# Reading a nanobody's interface with a HIRAN domain

The target is a HIRAN domain-containing protein from Bacteroidota, possibly just one domain of it: MKTLALSSTENIVLPKMGIMTQLIELSRHDYIYVKNHLNENTPLIIELDKSRYWDENALAVFYKGFKLGYLNQTISKVVKKLMTKYGGVSAILKHKTTAKMPFDGIDILIKIG

The starting binder is a nanobody (VHH) of 123 residues: AVQLQASGGGFVQPGGSLRLSCAASGFTFSSALMGWFRQAPGKEREFVSAIDGYDGDTYYADSVKGRFTISRDNSKNTVYLQMNSLRAEDTATYYCAAKPESSRSSFSDKAYWGQGTQVTVSS

Residues are numbered sequentially along each chain, not by an antibody scheme. Every structure and outcome here is a computed prediction, and none comes from an assay.

The site combines a helical patch (target Y33, V34 and H37), a loop (target R28 to D30), and strands with their adjoining turns (around target E47 to S51 and F62 to K67). At the start, the binder's framework residues F37 and F47 rest against target Y33. CDR1 meets target G65 and F66, CDR2 spans from the helix to target K64, and CDR3 reaches both the loop and the strands.

Each variant is made from the best design so far, the incumbent, and compared with it. Edits carry forward only when their variant becomes the incumbent.

## The binder's CDR2 and CDR3 loops

Q: What happens with T58E in CDR2 and S106A in CDR3?

A: Predicted binding is about the same, so the starting design stays. Binder position 58 only grazes target H37 with either side chain. S106 lies against target H29, whereas alanine leans on target K67. A very small side chain appears acceptable at 106, even without a hydroxyl.

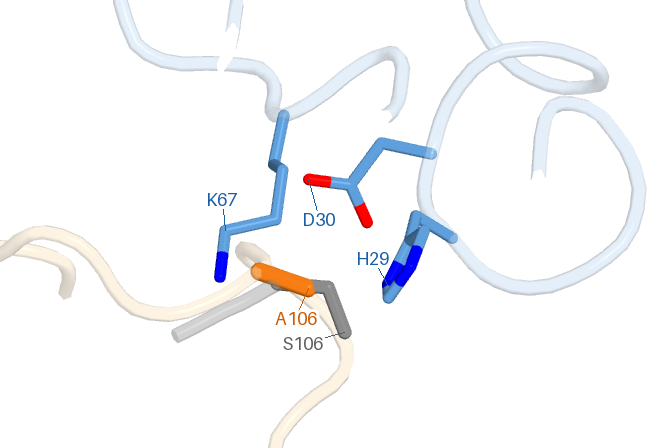
S106A beside target H29, D30 and K67, with the old side chain gray, the new one orange and target residues blue. These views use one predicted model apiece and draw its polar contacts as dashes; the text counts only contacts that most of the models share.

Q: How do D52E and Y59V, both in CDR2, fare together?

A: The variant is predicted to bind worse. E52 still meets target K64 and adds a hydrogen bond to the backbone of target G65. V59 keeps target V34, H37 and F66, but loses the tyrosine's contact with target Y63 and its hydrogen bond to target K64. The shorter reach may cost more than the glutamate supplies.

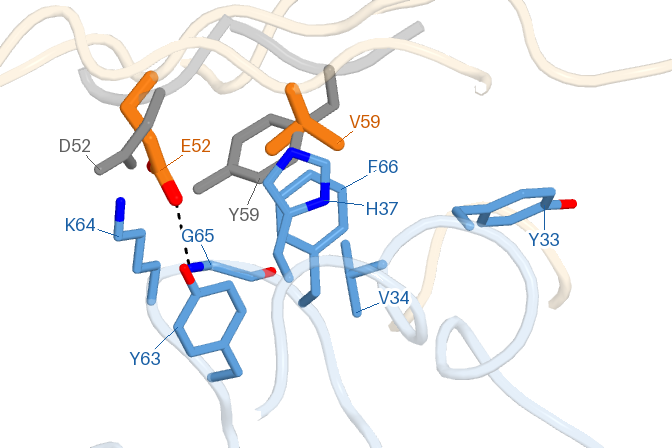
Y59V and D52E among target V34, H37 and Y63 through F66.

Q: What about S105M and D109P in CDR3?

A: This pair underperforms in silico. Methionine, like serine, only skims target F62 and K67, while proline gives up the aspartate's faint contact with target R28 and H29. Binder D52 also slips away from target K64. These small changes explain little, though proline may restrict the loop's shape.

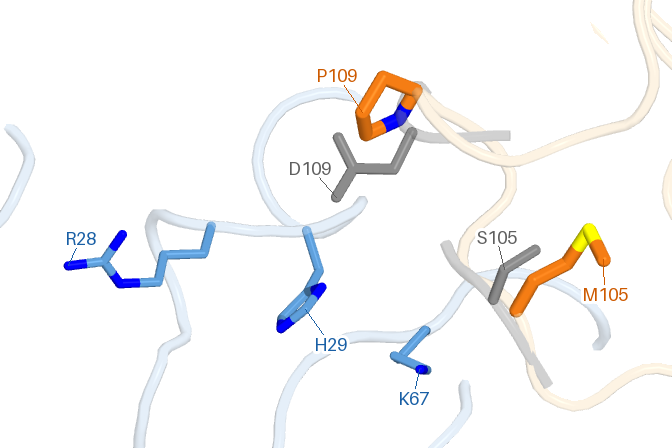
S105M and D109P near target R28, H29 and K67.

## The target's strands and neighboring loop

Q: What follows from S31T in CDR1 with R104W in CDR3?

A: The variant is predicted to bind better and becomes the incumbent, carrying both edits. Binder position 31 has no lasting target contact before or after. At 104, a salt bridge to target E47 becomes a hydrogen bond, and the tryptophan also bonds to the backbone of target L48 and spreads over target D49 and K50. Contact with target F62 and a backbone hydrogen bond to target K67 persist. Elsewhere, binder K99 gains a salt bridge to target D30. The broad indole ring is a plausible contributor, although neither edit is tested alone.

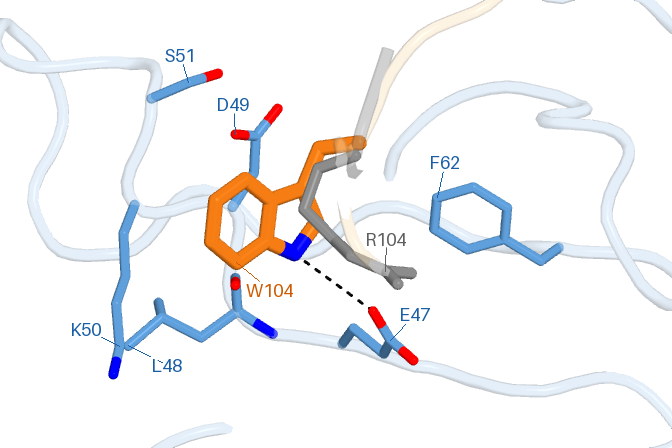
R104W beside target E47 through S51 and F62.

Q: Suppose CDR2 receives D55L and Y59M. What then?

A: Together they are predicted to impair binding severely. L55 loses the aspartate's salt bridge to target K64 and finds no steady partner. M59 keeps the tyrosine's neighbors and also reaches target Y63 and K64, but the salt bridges from binder K99 to target D30 and binder D109 to target K67 disappear. A flexible, greasy chain may be poor compensation for a rigid ring and paired charges.

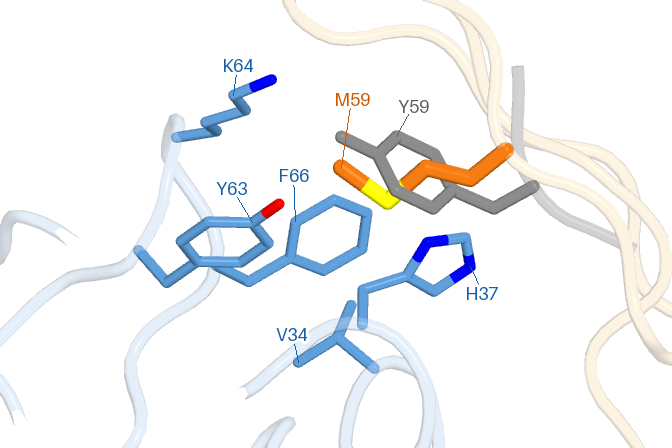
Y59M among target V34, H37, Y63, K64 and F66.

Q: How does CDR3 respond to S106M with F107V?

A: The result is expected to be a far weaker binder. In the incumbent, S106 hydrogen-bonds to target H29 and nestles against it and target K67. F107 makes a backbone hydrogen bond to target D30 and lies against target Y33 and F66. The variant cannot be placed reliably on the target, so crowding at 106 and loss of the ring at 107 remain conjectures.

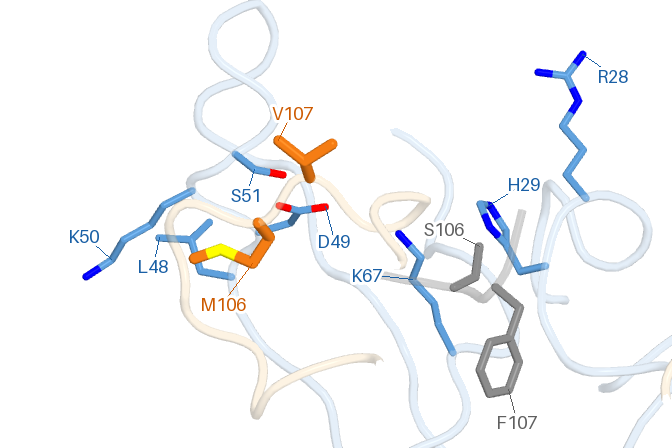
S106M and F107V, with the variant laid onto the earlier design's pose, near target R28, H29, L48 through S51 and K67.

Q: Where do D52T in CDR2 and W104S in CDR3 lead?

A: This variant outperforms the incumbent in silico and replaces it. T52 settles against target K64, which the aspartate only brushed. S104 surrenders much of the tryptophan's footprint but keeps target D49 and the backbone hydrogen bond to target K67. Binder K99 takes up contact with target F62 while losing its bonds to target D30 and G65, and binder Y59 gains a hydrogen bond to target Y63. Bulk at 104 therefore seems dispensable, though the credit cannot be divided between the edits.

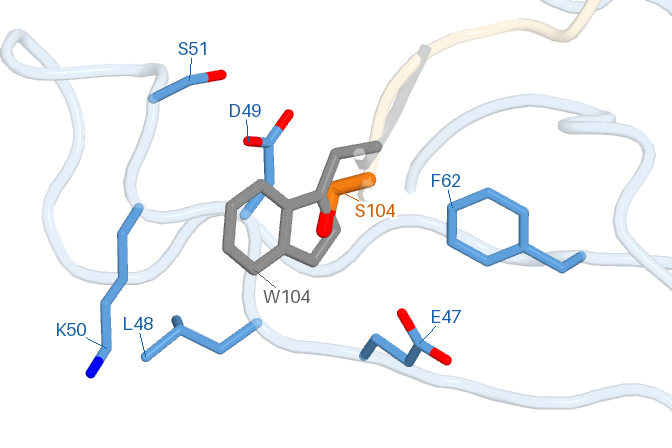
W104S beside target E47 through S51 and F62.

## The patch around target K64 and F66

Q: What does Y59L in CDR2 do on its own?

A: It is predicted to destabilize the complex greatly. Leucine still meets target H37, Y63 and F66, but loses target V34 and the hydrogen bond to target Y63. Binder T52 and D55 also let go of target K64. Since this edit stands alone, it suggests that hydrophobicity is not enough at 59, and that the tyrosine's long, flat side chain helps seat CDR2.

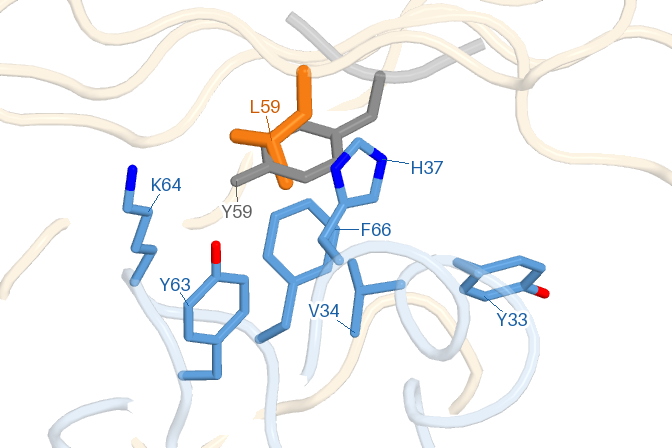
Y59L among target Y33, V34, H37, Y63, K64 and F66.

Q: What comes of L33V in CDR1 with S105I in CDR3?

A: The combination is predicted to bind worse. Binder V33 touches target G65 and F66 just as leucine does, and I105 makes only glancing contact with target D30, F62 and K67. Nearby, binder T52 moves from target K64 to F66, and binder K99 regains its bonds to target D30 and G65. These exchanges do not clearly explain the decline.

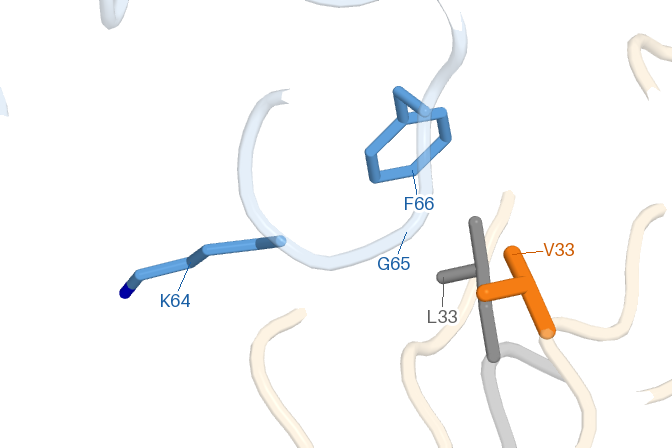
L33V beside target K64, G65 and F66.

Q: And T52Y in CDR2 with F107V in CDR3?

A: They underperform by a wide margin in silico. Y52 keeps the contact with target K64. V107 loses the phenylalanine's contact with target F66 and its backbone hydrogen bond to target D30, lying against target D49 instead. Binder S106 also loses its hydrogen bond to target H29. The ring at 107 may help hold CDR3 in position, though added bulk at 52 could matter too.

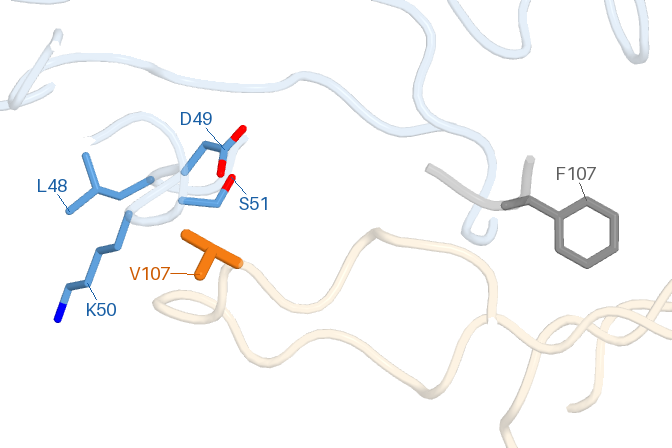
F107V, with the old binder laid onto the new pose, near target L48, D49, K50 and S51.

Q: How does CDR2 take T52D together with D55S?

A: Binding is predicted to be far worse. D52 only grazes target K64 and G65, and the neutral S55 cannot keep the salt bridge to target K64. Binder Y59 loses its hydrogen bond to target Y63 as well. An acid at 52 apparently cannot stand in for one at 55, a reminder that a charge's placement matters.

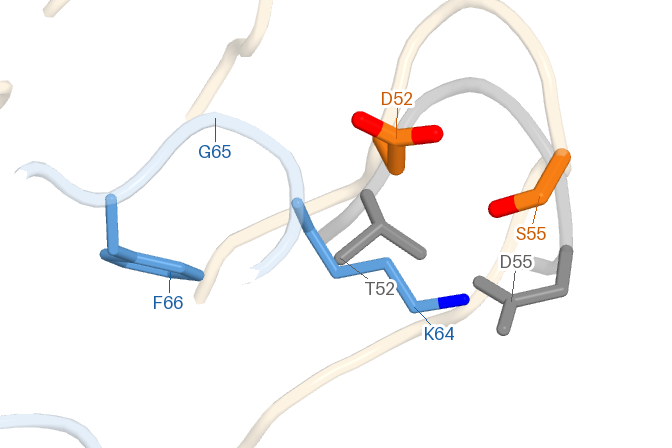
T52D and D55S beside target K64, G65 and F66.

Q: What does L33V in CDR1 do by itself?

A: It is predicted to improve binding, and this variant becomes the incumbent. Valine retains target G65 and F66. Binder T52 shifts from target K64 to F66, and binder K99 trades target F62 for a salt bridge to target D30 and a hydrogen bond to the backbone of target G65. Binder S108 loses its backbone bond to target D30. The shorter side chain may let its neighbors settle more favorably. The comparison also points to S105I as the liability in the earlier pairing.

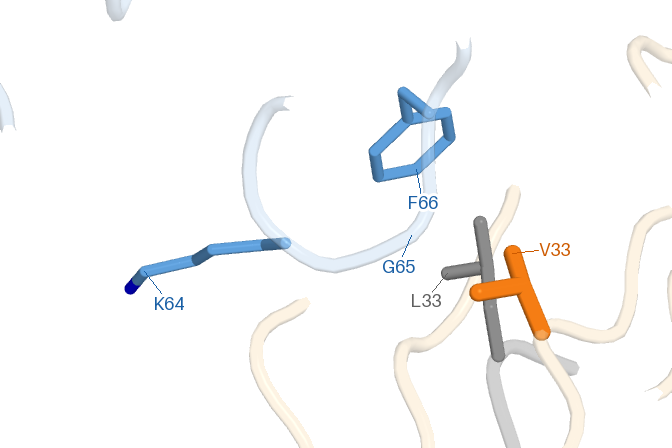
L33V with target K64, G65 and F66.

## CDR3 against target H29 and K67

Q: What is the effect of T58Q in CDR2 with D109T in CDR3?

A: A much weaker binder is expected. Position 58 remains at the fringe, near target H37. In the incumbent, D109 rests against target H29 and forms a salt bridge with target K67, while threonine scarcely reaches either. Binder K110 also loses its bonds to target D49 and S51. Removing the acid plausibly unsettles this whole charged cluster.

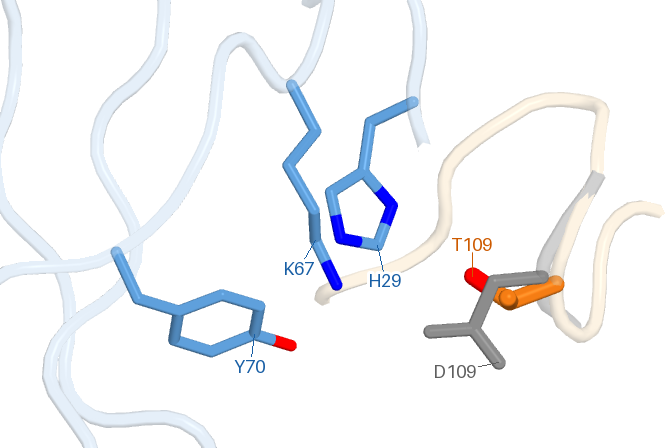
D109T near target H29, K67 and Y70.

Q: What if the only edit is S106Y in CDR3?

A: It is predicted to impair binding drastically. Serine fits against target H29 and K67 and hydrogen-bonds to the histidine, but with tyrosine no trustworthy arrangement of the complex emerges. Given that alanine is tolerated in an earlier variant, lack of room is a likelier cause than loss of the hydrogen bond.

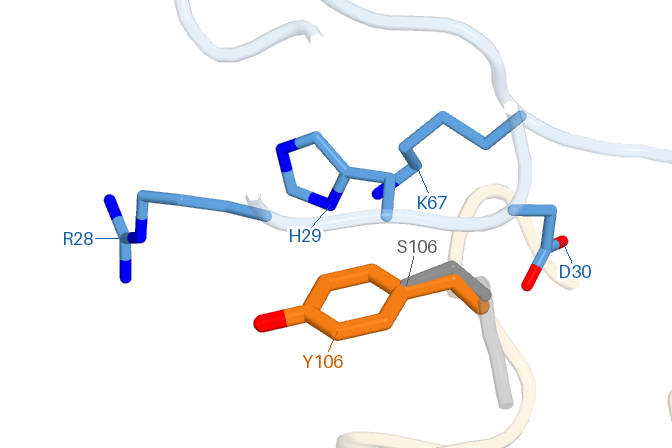
S106Y beside target R28, H29, D30 and K67.

Q: How do T58D in CDR2 and S106I in CDR3 compare with the incumbent?

A: The variant underperforms heavily in silico. Its placement is too uncertain for new contacts to be read. T58 has only a slight contact with target H37 to lose, whereas isoleucine brings a branched chain to the serine's place by target H29 and K67. Crowding there is a reasonable inference, without excluding an effect of D58.

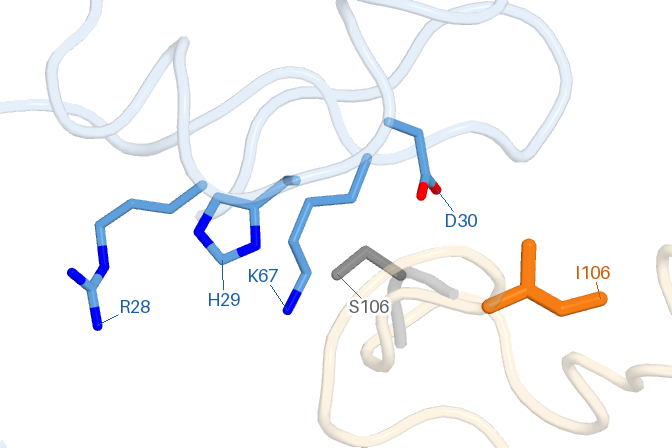
S106I beside target R28, H29, D30 and K67.

Q: What happens when CDR3 carries S106H and K110N?

A: The edits are predicted to destabilize the complex sharply. H106 loses target H29 and only skims target K67. N110 has no steady partner, forfeiting the lysine's salt bridge to target D49 and hydrogen bond to target S51. The binder shifts, and its F107 leaves target Y33. Removing a positive charge near target K67 might ease repulsion, but any such benefit appears outweighed.

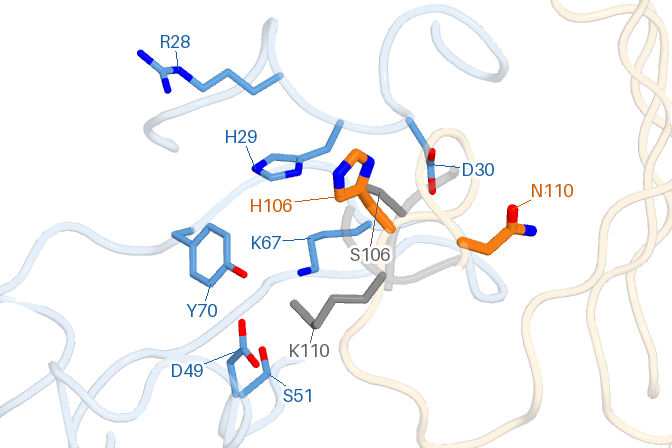
S106H and K110N among target H29, D30, D49, S51 and K67.

Q: What about S106Q with D109W, both in CDR3?

A: This variant is predicted to bind far worse. The incumbent's S106 and D109 both engage target H29 and K67, and the new side chains cannot be assigned dependable contacts. Both are larger, and tryptophan cannot form the salt bridge, so either edit could be responsible.

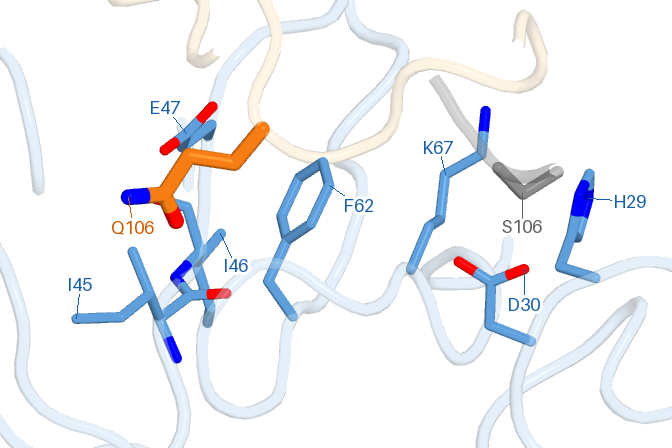
S106Q, with the variant laid onto the earlier design's pose, near target H29, D30, E47, F62 and K67.

Q: How does S108N in CDR3 fare?

A: Predicted binding is essentially unchanged, and the incumbent stays. Serine hydrogen-bonds to the backbone of target R28, while asparagine merely brushes target R28 and Y33. That bond seems to contribute little, perhaps because water can satisfy the same groups.

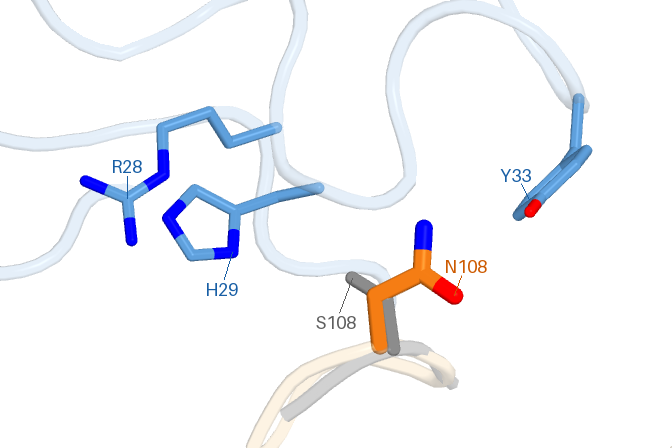
S108N near target R28, H29 and Y33.

## The whole interface

The best design overall carries S31T, L33V, D52T and R104S relative to the start. It is predicted to bind far better than the starting nanobody, and its interface is modelled with confidence.

Its sequence is: AVQLQASGGGFVQPGGSLRLSCAASGFTFSTAVMGWFRQAPGKEREFVSAITGYDGDTYYADSVKGRFTISRDNSKNTVYLQMNSLRAEDTATYYCAAKPESSSSSFSDKAYWGQGTQVTVSS

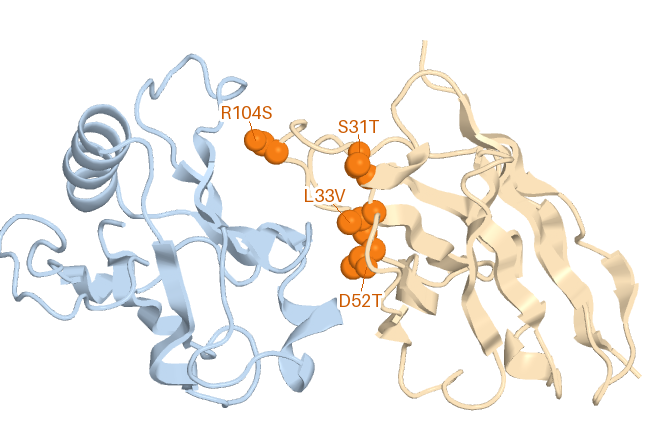
The final complex, with the target pale blue, the binder pale orange and side chains that differ from the start as orange spheres.

The predictions favor an aromatic center. Binder Y59 spans target V34, H37, Y63 and F66, binder F107 meets target Y33 and F66, and framework F37 and F47 also cover target Y33. Every variant replacing Y59 or F107 with an aliphatic residue underperforms, although only position 59 is tested alone. Compact binder residues V33, A50 and T52 complete the surroundings of target F66, with valine preferred to leucine at 33.

Around that center, the predictions favor matched charges: binder D55 and D57 with target K64, binder K99 with target D30, binder D109 with target K67, and binder K110 with target D49. Variants that remove the charge at 55, 109 or 110 all fare worse, always alongside another edit.

In CDR3, position 104 keeps its backbone hydrogen bond to target K67 with very different side chains, and 108 accepts serine or asparagine. Position 106 appears to need a small residue, serine or perhaps alanine. The predictions argue against enlarging 106, putting a bulky hydrophobic residue at 105, stripping the rings from 59 and 107, or neutralizing the charges that pair with this target.